# Fitting a minibinder to a bS18 acetyltransferase

The starting design is an 84-residue minibinder that lays its strands and a long loop against a [ribosomal protein bS18]-alanine N-acetyltransferase from Bacillota. All structures and changes in binding here are computed, not measured.

Target: MQPADAPALYKIECEAFSKPWSVSSLTALACAPNAIARIALIGEDIVGYYSLYRSFEEGDINNIAVRSDMRGRGIGTLLMRDMLSVCKQSGIDRLFLEVRASNVAAIALYEKFSFRQYSVRKKYYDGEEDAFQYALLI

Starting design: MIEVELSDGLPGKIEFLPSLSPDRIRLQVEVVDKDGKPYYMIVVLRKKGDKLEAPSLKPSNPALPYKKARVEKLPDGSHLLIIE

Structure prediction before any mutation:
């Protein structure tokens, strides 16, 4: 992921999330020394991405997102496999995330890769929706 | 006891998160900016004897000015998490 990718990632963010990160935030992510952020390409077109922050052997996933017109083609699975491979190479052996309780597609993807729910944060999103907390030991 | 200090003087609030390792402490730090907008950071501390180490943090927004964390042990035995 390069800073120049931020405008294209912002478009994906706007499709995927009610509160998308700005272009400036995505640019800062690309430059963050403790961040791992990678994109999926078809040809030269960005079709999805993931990002996480590392602390010691732990990773905190920010997001995994696929361009809306490219969903249902296994790109989410590809991104997850790449992320787990990069984590193993980097010495990250456990991953954490929060996900909206209503985000059934993301939850299905995480559970497919053996993430397990370990807690709930009540009314975490906008004071209205619970966050399910998932973890994976790699 | 862990307290938090942000280098710009804004107040911070700590919440302990579940951890999968007994020698790790996972914290969420909430900061409210001067306009009342909340931000949060994940900080993972490593226990090393009676010391706590804080190598990095996960910001809720990468554009936030906070880039790193460190821990000082206070004279009363508590710890101060400094985010700068």
């Amino acid at each position: 992921m390069q800073p120049a990718d931020a405008p294209a990632l912002y478009k994906i963010e706007c499709e995927a999330f009610s509160k998308p990160w700005s272009v400036s935030s995505l640019t800062a992510l690309a430059c963050a020394p403790n961040a791992i952020a990678r994109i999926a390409l078809i040809g030269e077109d960005i079709v999805g991405y993931y990002s996480l922050y590392r602390s010691f052997e732990e990773g905190d996933i920010n997001n995994i997102a696929v361009r809306s017109d490219m969903r249902g083609r296994g790109i989410g699975t590809l991104l997850m496999r790449d992320m787990l491979s990069v984590c193993k190479q980097s010495g990250i052996d456990r991953l954490f995330l929060e996900v909206r309780a209503s985000n059934v597609a993301a939850i299905a993807l995480y559970e497919k890769f053996s993430f397990r729910q370990y807690s709930v944060r009540k009314k975490y999103y906008d004071g209205e929706e619970d966050a399910f907390q998932y973890a994976l030991l790699i | 006891m862990i307290e938090v200090e942000l280098s710009d003087g804004l107040p911070g609030k700590i919440e302990f998160l579940p951890s999968l390792s007994p020698d790790r402490i996972r914290l969420q730090v909430e900061v409210v900016d001067k306009d009342g907008k909340p931000y949060y950071m994940i900080v993972v501390l490593r226990k090393k004897g009676d010391k706590l180490e804080a190598p990095s943090l996960k910001p809720s927004n990468p554009a936030l000015p906070y880039k790193k964390a460190r821990v000082e042990k206070l004279p009363d035995g508590s710890h101060l998490l400094i985010i700068e």

The binder's strands face the target's sheet and its F56–E57 loop, while binder residues 55–62 run past the target's Y53 toward W21 and a neighboring helix.

## The long loop and the target's F56

What does K58H do? The binder's lysine lies against the target's Y53 and D60 and hydrogen-bonds to its I61 backbone. The variant scores far above the start and becomes the best design so far. Histidine hydrogen-bonds to the target's S55, D60 and R54 backbone, so a compact ring that both donates and accepts may suit this polar patch.

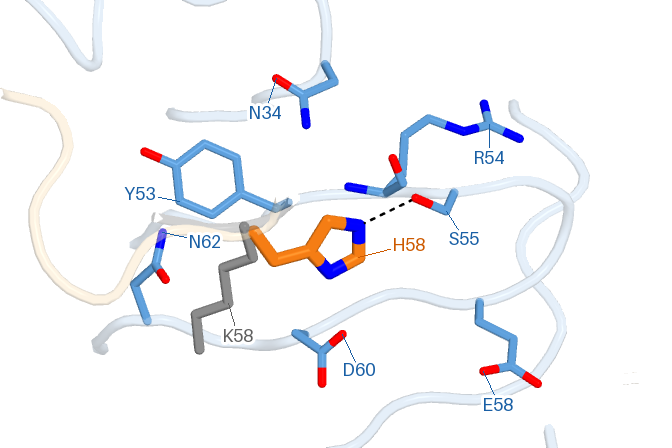
K58H, with the old side chain gray, the new one orange, and target residues including Y53, R54, S55 and D60 blue. The close-ups each come from a single predicted structure, whose polar contacts are dashed; a bond that most other predictions lack is treated as absent in the text.

How do R24K and E53F fare together? R24 touches the target's F56 and forms a salt bridge with its E57, while the binder's E53 only grazes F56. This is a much poorer predicted binder, with no reliable pose to show which edit is responsible.

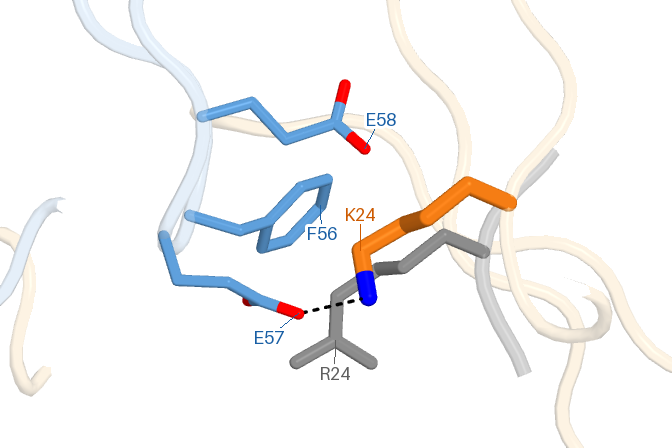
R24K beside the target's F56, E57 and E58.

What about R46L, replacing an arginine that rests on the target's F56? The edit is computed to be strongly unfavorable, and the binder has no dependable placement. Leucine may lack the reach or charge needed beside that ring.

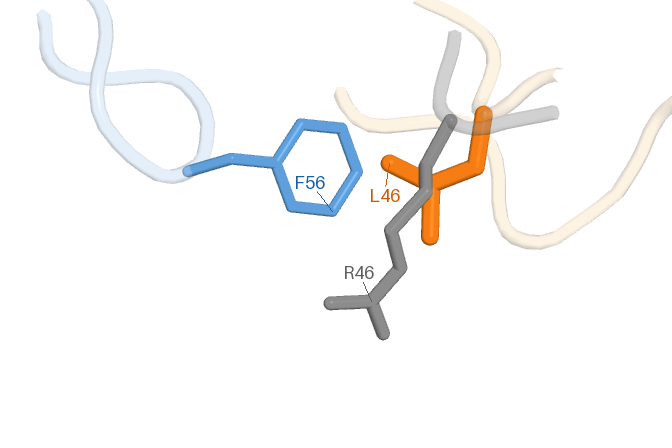
R46L beside the target's F56.

How does the loop take P55A with A63G? The proline touches the target's S55 and F56, and the alanine its S25. The variant scores below the best design so far. A55 keeps the proline's contacts, but G63 hardly reaches S25, and the binder's S56 loses its hydrogen bond to the target's N34. Both edits may loosen the loop.

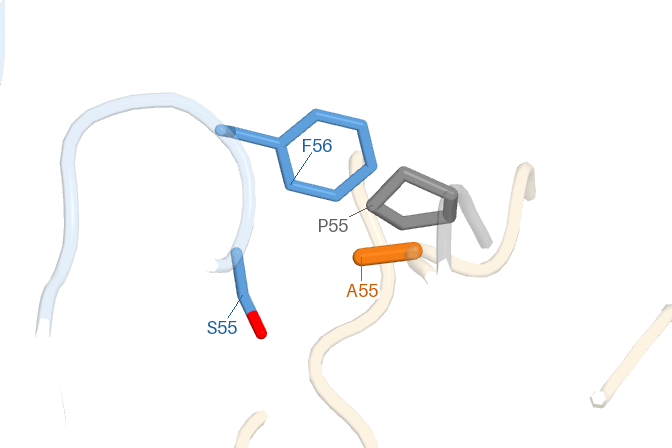
P55A beside the target's S55 and F56.

And P55N with N61D? The same proline changes, along with an asparagine that hydrogen-bonds to the target's S25. The pair is computed to be favorable and is carried forward. D61 retains that bond, and N55 adds one to the target's F56 backbone, a plausible benefit, though neither edit is tested alone.

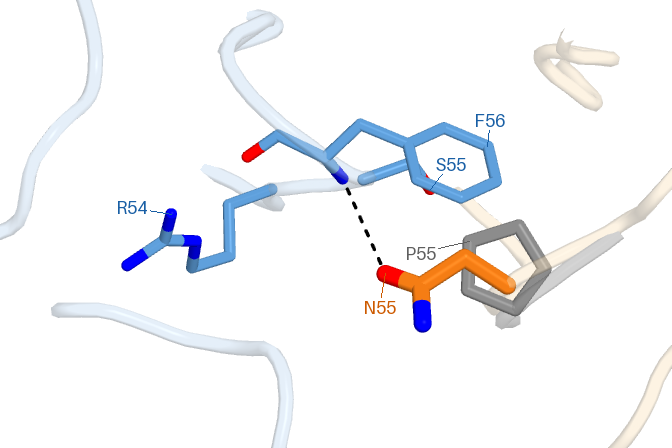
P55N beside the target's R54, S55 and F56.

## Across the target's sheet

What happens with R26E and V44I? R26 forms salt bridges with the target's E58 and D60 and leans on F96; V44 touches the target's S55 and F56. The variant scores far below the best design so far. The pose shifts, E26 pairs with the target's R121, and I44 just brushes its D60. Placing a negative charge opposite an acidic pair probably contributes.

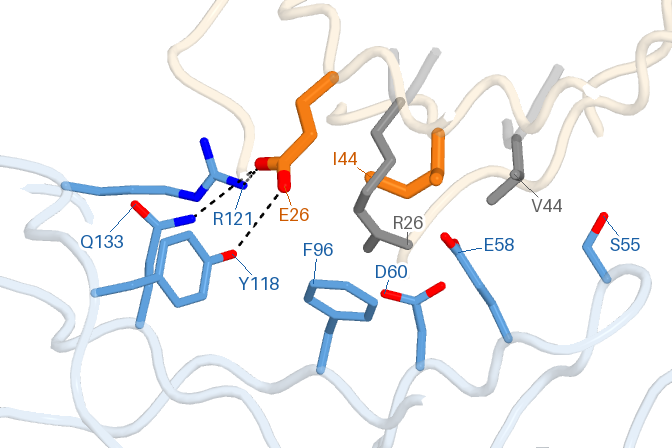
R26E and V44I among target residues including E58, D60, F96 and R121.

What of L20Q with R24P? The leucine sits against the target's F96 and L137, and the arginine pairs with its E57. The result is a far poorer predicted binder with no trustworthy pose. Glutamine may fit the greasy patch badly, or proline may disrupt the binder's strand.

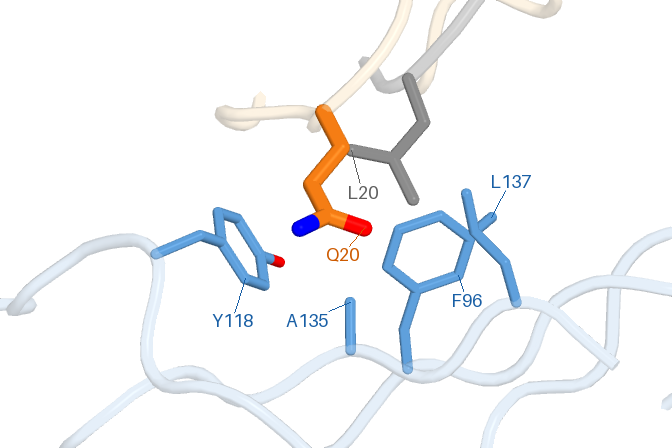
L20Q near the target's F96, Y118, A135 and L137.

How do Q28M and V44F compare? Q28 hydrogen-bonds to the target's R121, and V44 sits by its S55 and F56. Together they are computed to be strongly unfavorable. M28 touches R121 without the bond, F44 presses against the target's E58, D60 and F96, and the binder's R26 loses its salt bridges. The bulky ring may crowd the arginine out.

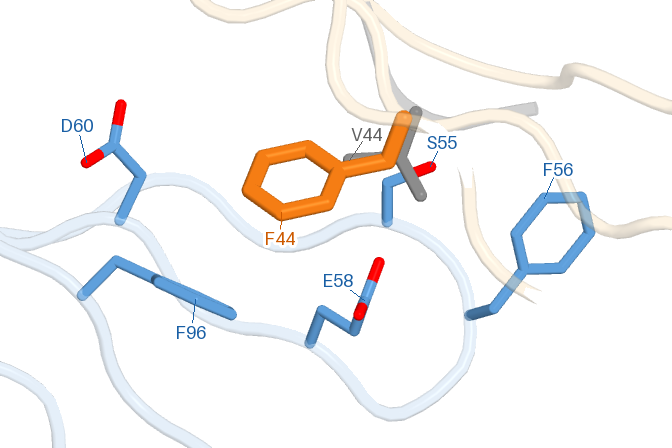
V44F among the target's S55, F56, E58, D60 and F96.

## The helix side and the target's Y124

What follows from R24I and D61Y, which replace the partners of the target's E57 and S25? The variant scores far below the best design so far. I24 touches the target's F56, while Y61 lands by its R100 and Y124–D126, and the binder's N55 and S56 lose hydrogen bonds. The loop appears displaced, perhaps by tyrosine's bulk.

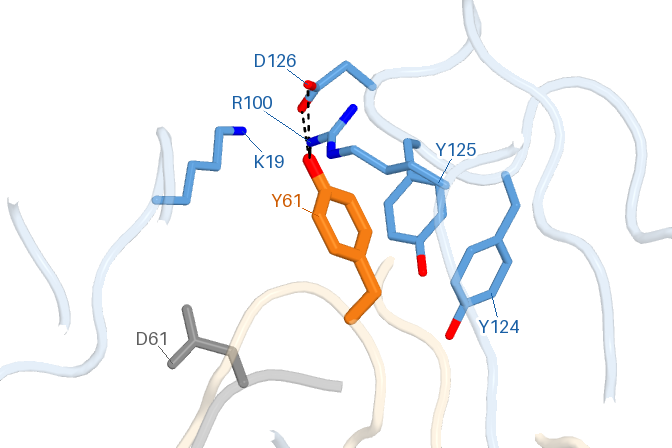
D61Y near the target's R100, Y124, Y125 and D126, with the old binder overlaid on the new pose.

What about Y40W with P62A? Y40 skims the target's Y124, and P62 nestles among its W21, S25, A28 and L29. This is a poorer predicted binder. W40 gains a hydrogen bond to Y124, but A62 loses touch with S25, and the binder's N55 loses its bond to the target's F56 backbone. Proline may fill the pocket and brace the loop better.

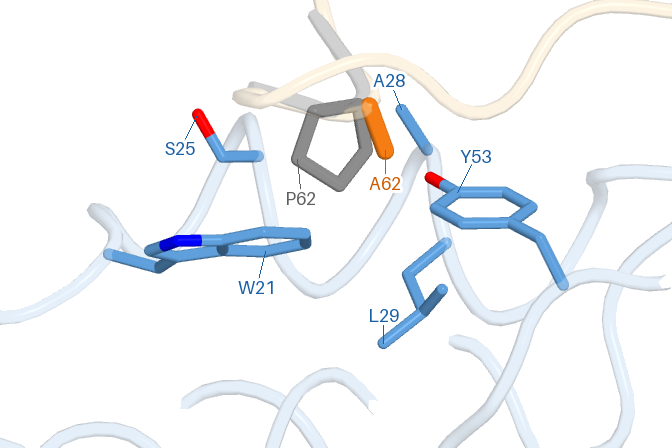
P62A among the target's W21, S25, A28 and L29.

And R24M with P62D, changing the partner of the target's E57 and the same nestled proline? The combination is computed to be strongly unfavorable. M24 touches the target's F56 and E58, but D62 leaves the pocket, and the binder's S60 and D61 lose their bonds to the target's W21 and S25. A carboxylate probably suits this largely nonpolar hollow poorly.

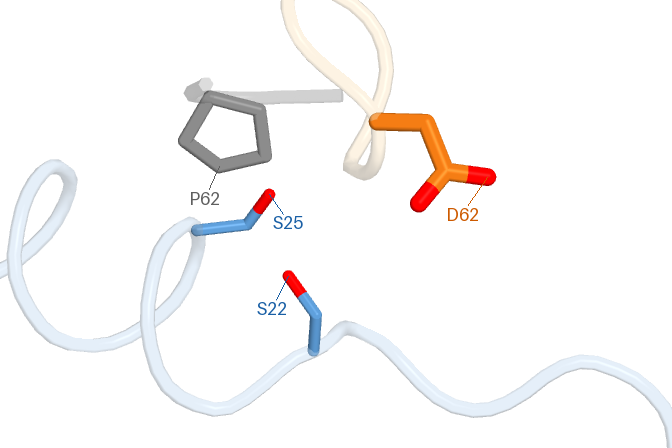
P62D near the target's S22 and S25, with the old binder overlaid on the new pose.

## Around the target's E58 and D60

What do Y40F and I42V change? The tyrosine only grazes the target's Y124, and the isoleucine touches its D60. The variant scores level with the best design so far. F40 has no consistent partner and V42 scarcely reaches D60, suggesting that both contacts are peripheral.

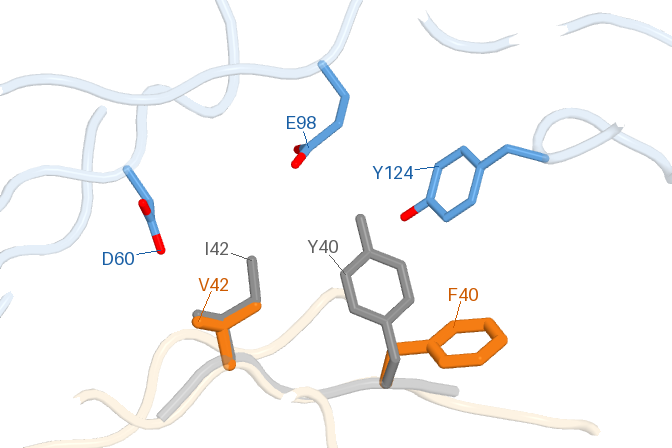
I42V and Y40F near the target's D60, E98 and Y124.

How about H58K with S60Y? The histidine hydrogen-bonds to the target's R54, S55 and D60, and the serine's backbone to its W21. The pair gives a much poorer predicted binder that settles into no convincing pose. Lost histidine bonds or crowding by tyrosine could be responsible.

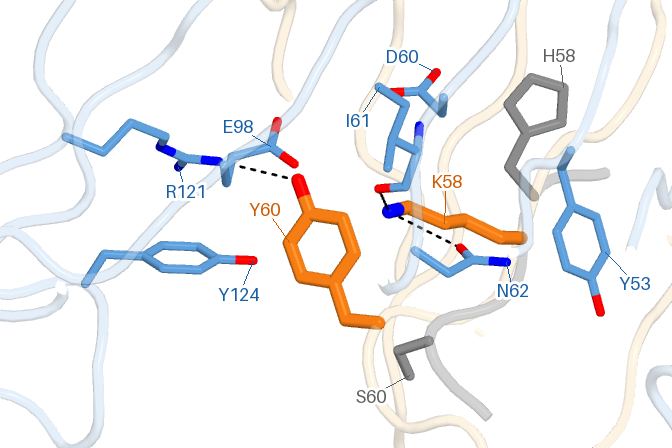
H58K and S60Y among target residues including Y53, D60, E98 and Y124.

What comes of R24F and Q28R, replacing the salt bridge to the target's E57 and the hydrogen bond to its R121? The variant scores above the best design so far and takes its place. F24 lies against the target's F56, E58 and R94. R28 touches and hydrogen-bonds to the target's Y124, despite the like charge of R121 nearby. These contacts may outweigh the losses, which include the bond from the binder's N55 to the target's F56 backbone.

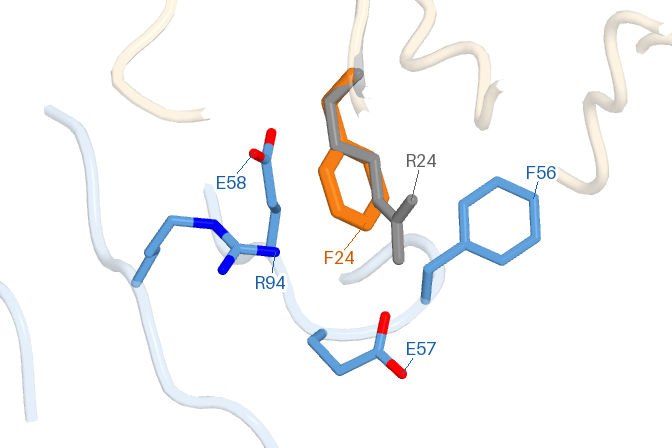
R24F beside the target's F56, E57, E58 and R94.

What does H58K do alone, removing the histidine that bonds to the target's R54, S55 and D60? Predicted binding is about unchanged, and H58 stays. Lysine recovers its original contacts with the target's Y53, D60 and I61. Histidine's early advantage thus seems to depend on the surrounding design, which the contacts do not explain. This also casts suspicion on S60Y in the earlier pair.

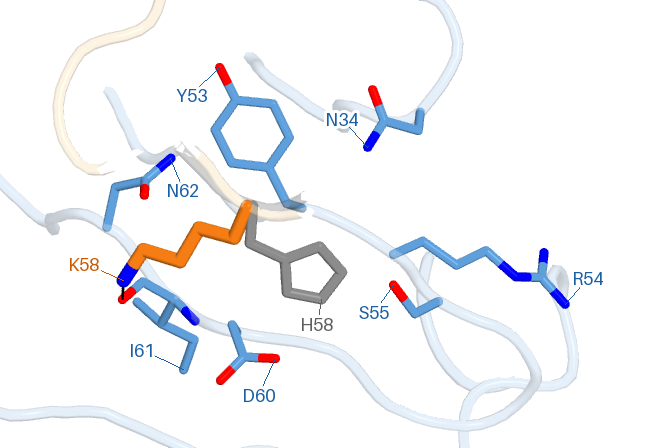
H58K beside target residues including Y53, S55, D60 and I61.

And F24N, replacing the ring against the target's F56, E58 and R94? The edit is computed to be roughly neutral, so F24 remains. Asparagine hydrogen-bonds to the target's E57 and E58, suggesting that polar bonds can stand in for the ring's packing.

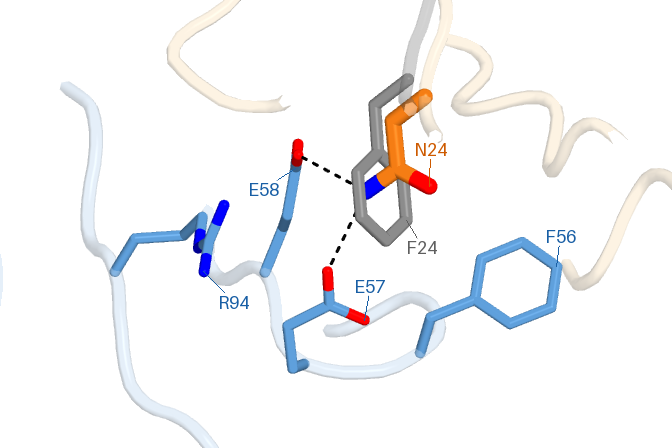
F24N beside the target's F56, E57, E58 and R94.

## What this target wants

The best design overall carries R24F, Q28R, P55N, K58H and N61D, and is a far better predicted binder than the start, with a confidently modelled interface.

Final design: MIEVELSDGLPGKIEFLPSLSPDFIRLRVEVVDKDGKPYYMIVVLRKKGDKLEANSLHPSDPALPYKKARVEKLPDGSHLLIIE

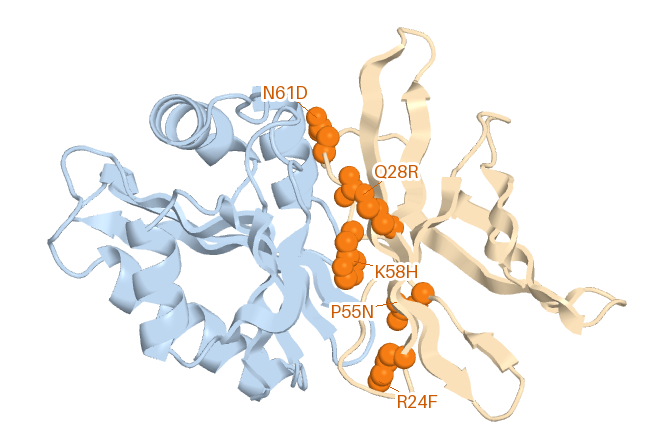
The final complex, with the target pale blue, the binder pale orange, and side chains that differ from the start as orange spheres.

The predictions favor binder arginines at 26, facing the target's E58 and D60, and at 46, against its F56. They favor nonpolar L20 on the target's F96 and L137, compact V44 by its S55, and P62 in the pocket beside its W21. Of these, only R46 is tested alone.

In the binder's loop, they favor small polar residues at 55, 60 and 61. At 58, histidine does at least as well as lysine. With R28 reaching the target's Y124, binder position 24 accepts either phenylalanine or asparagine, while 40 and 42 tolerate slight trimming.

Leucine at binder position 46 is best avoided. Paired edits also argue against acids at 26 or 62, aromatic bulk at 44, 60 or 61, proline within the strand at 24, and added flexibility in the long loop.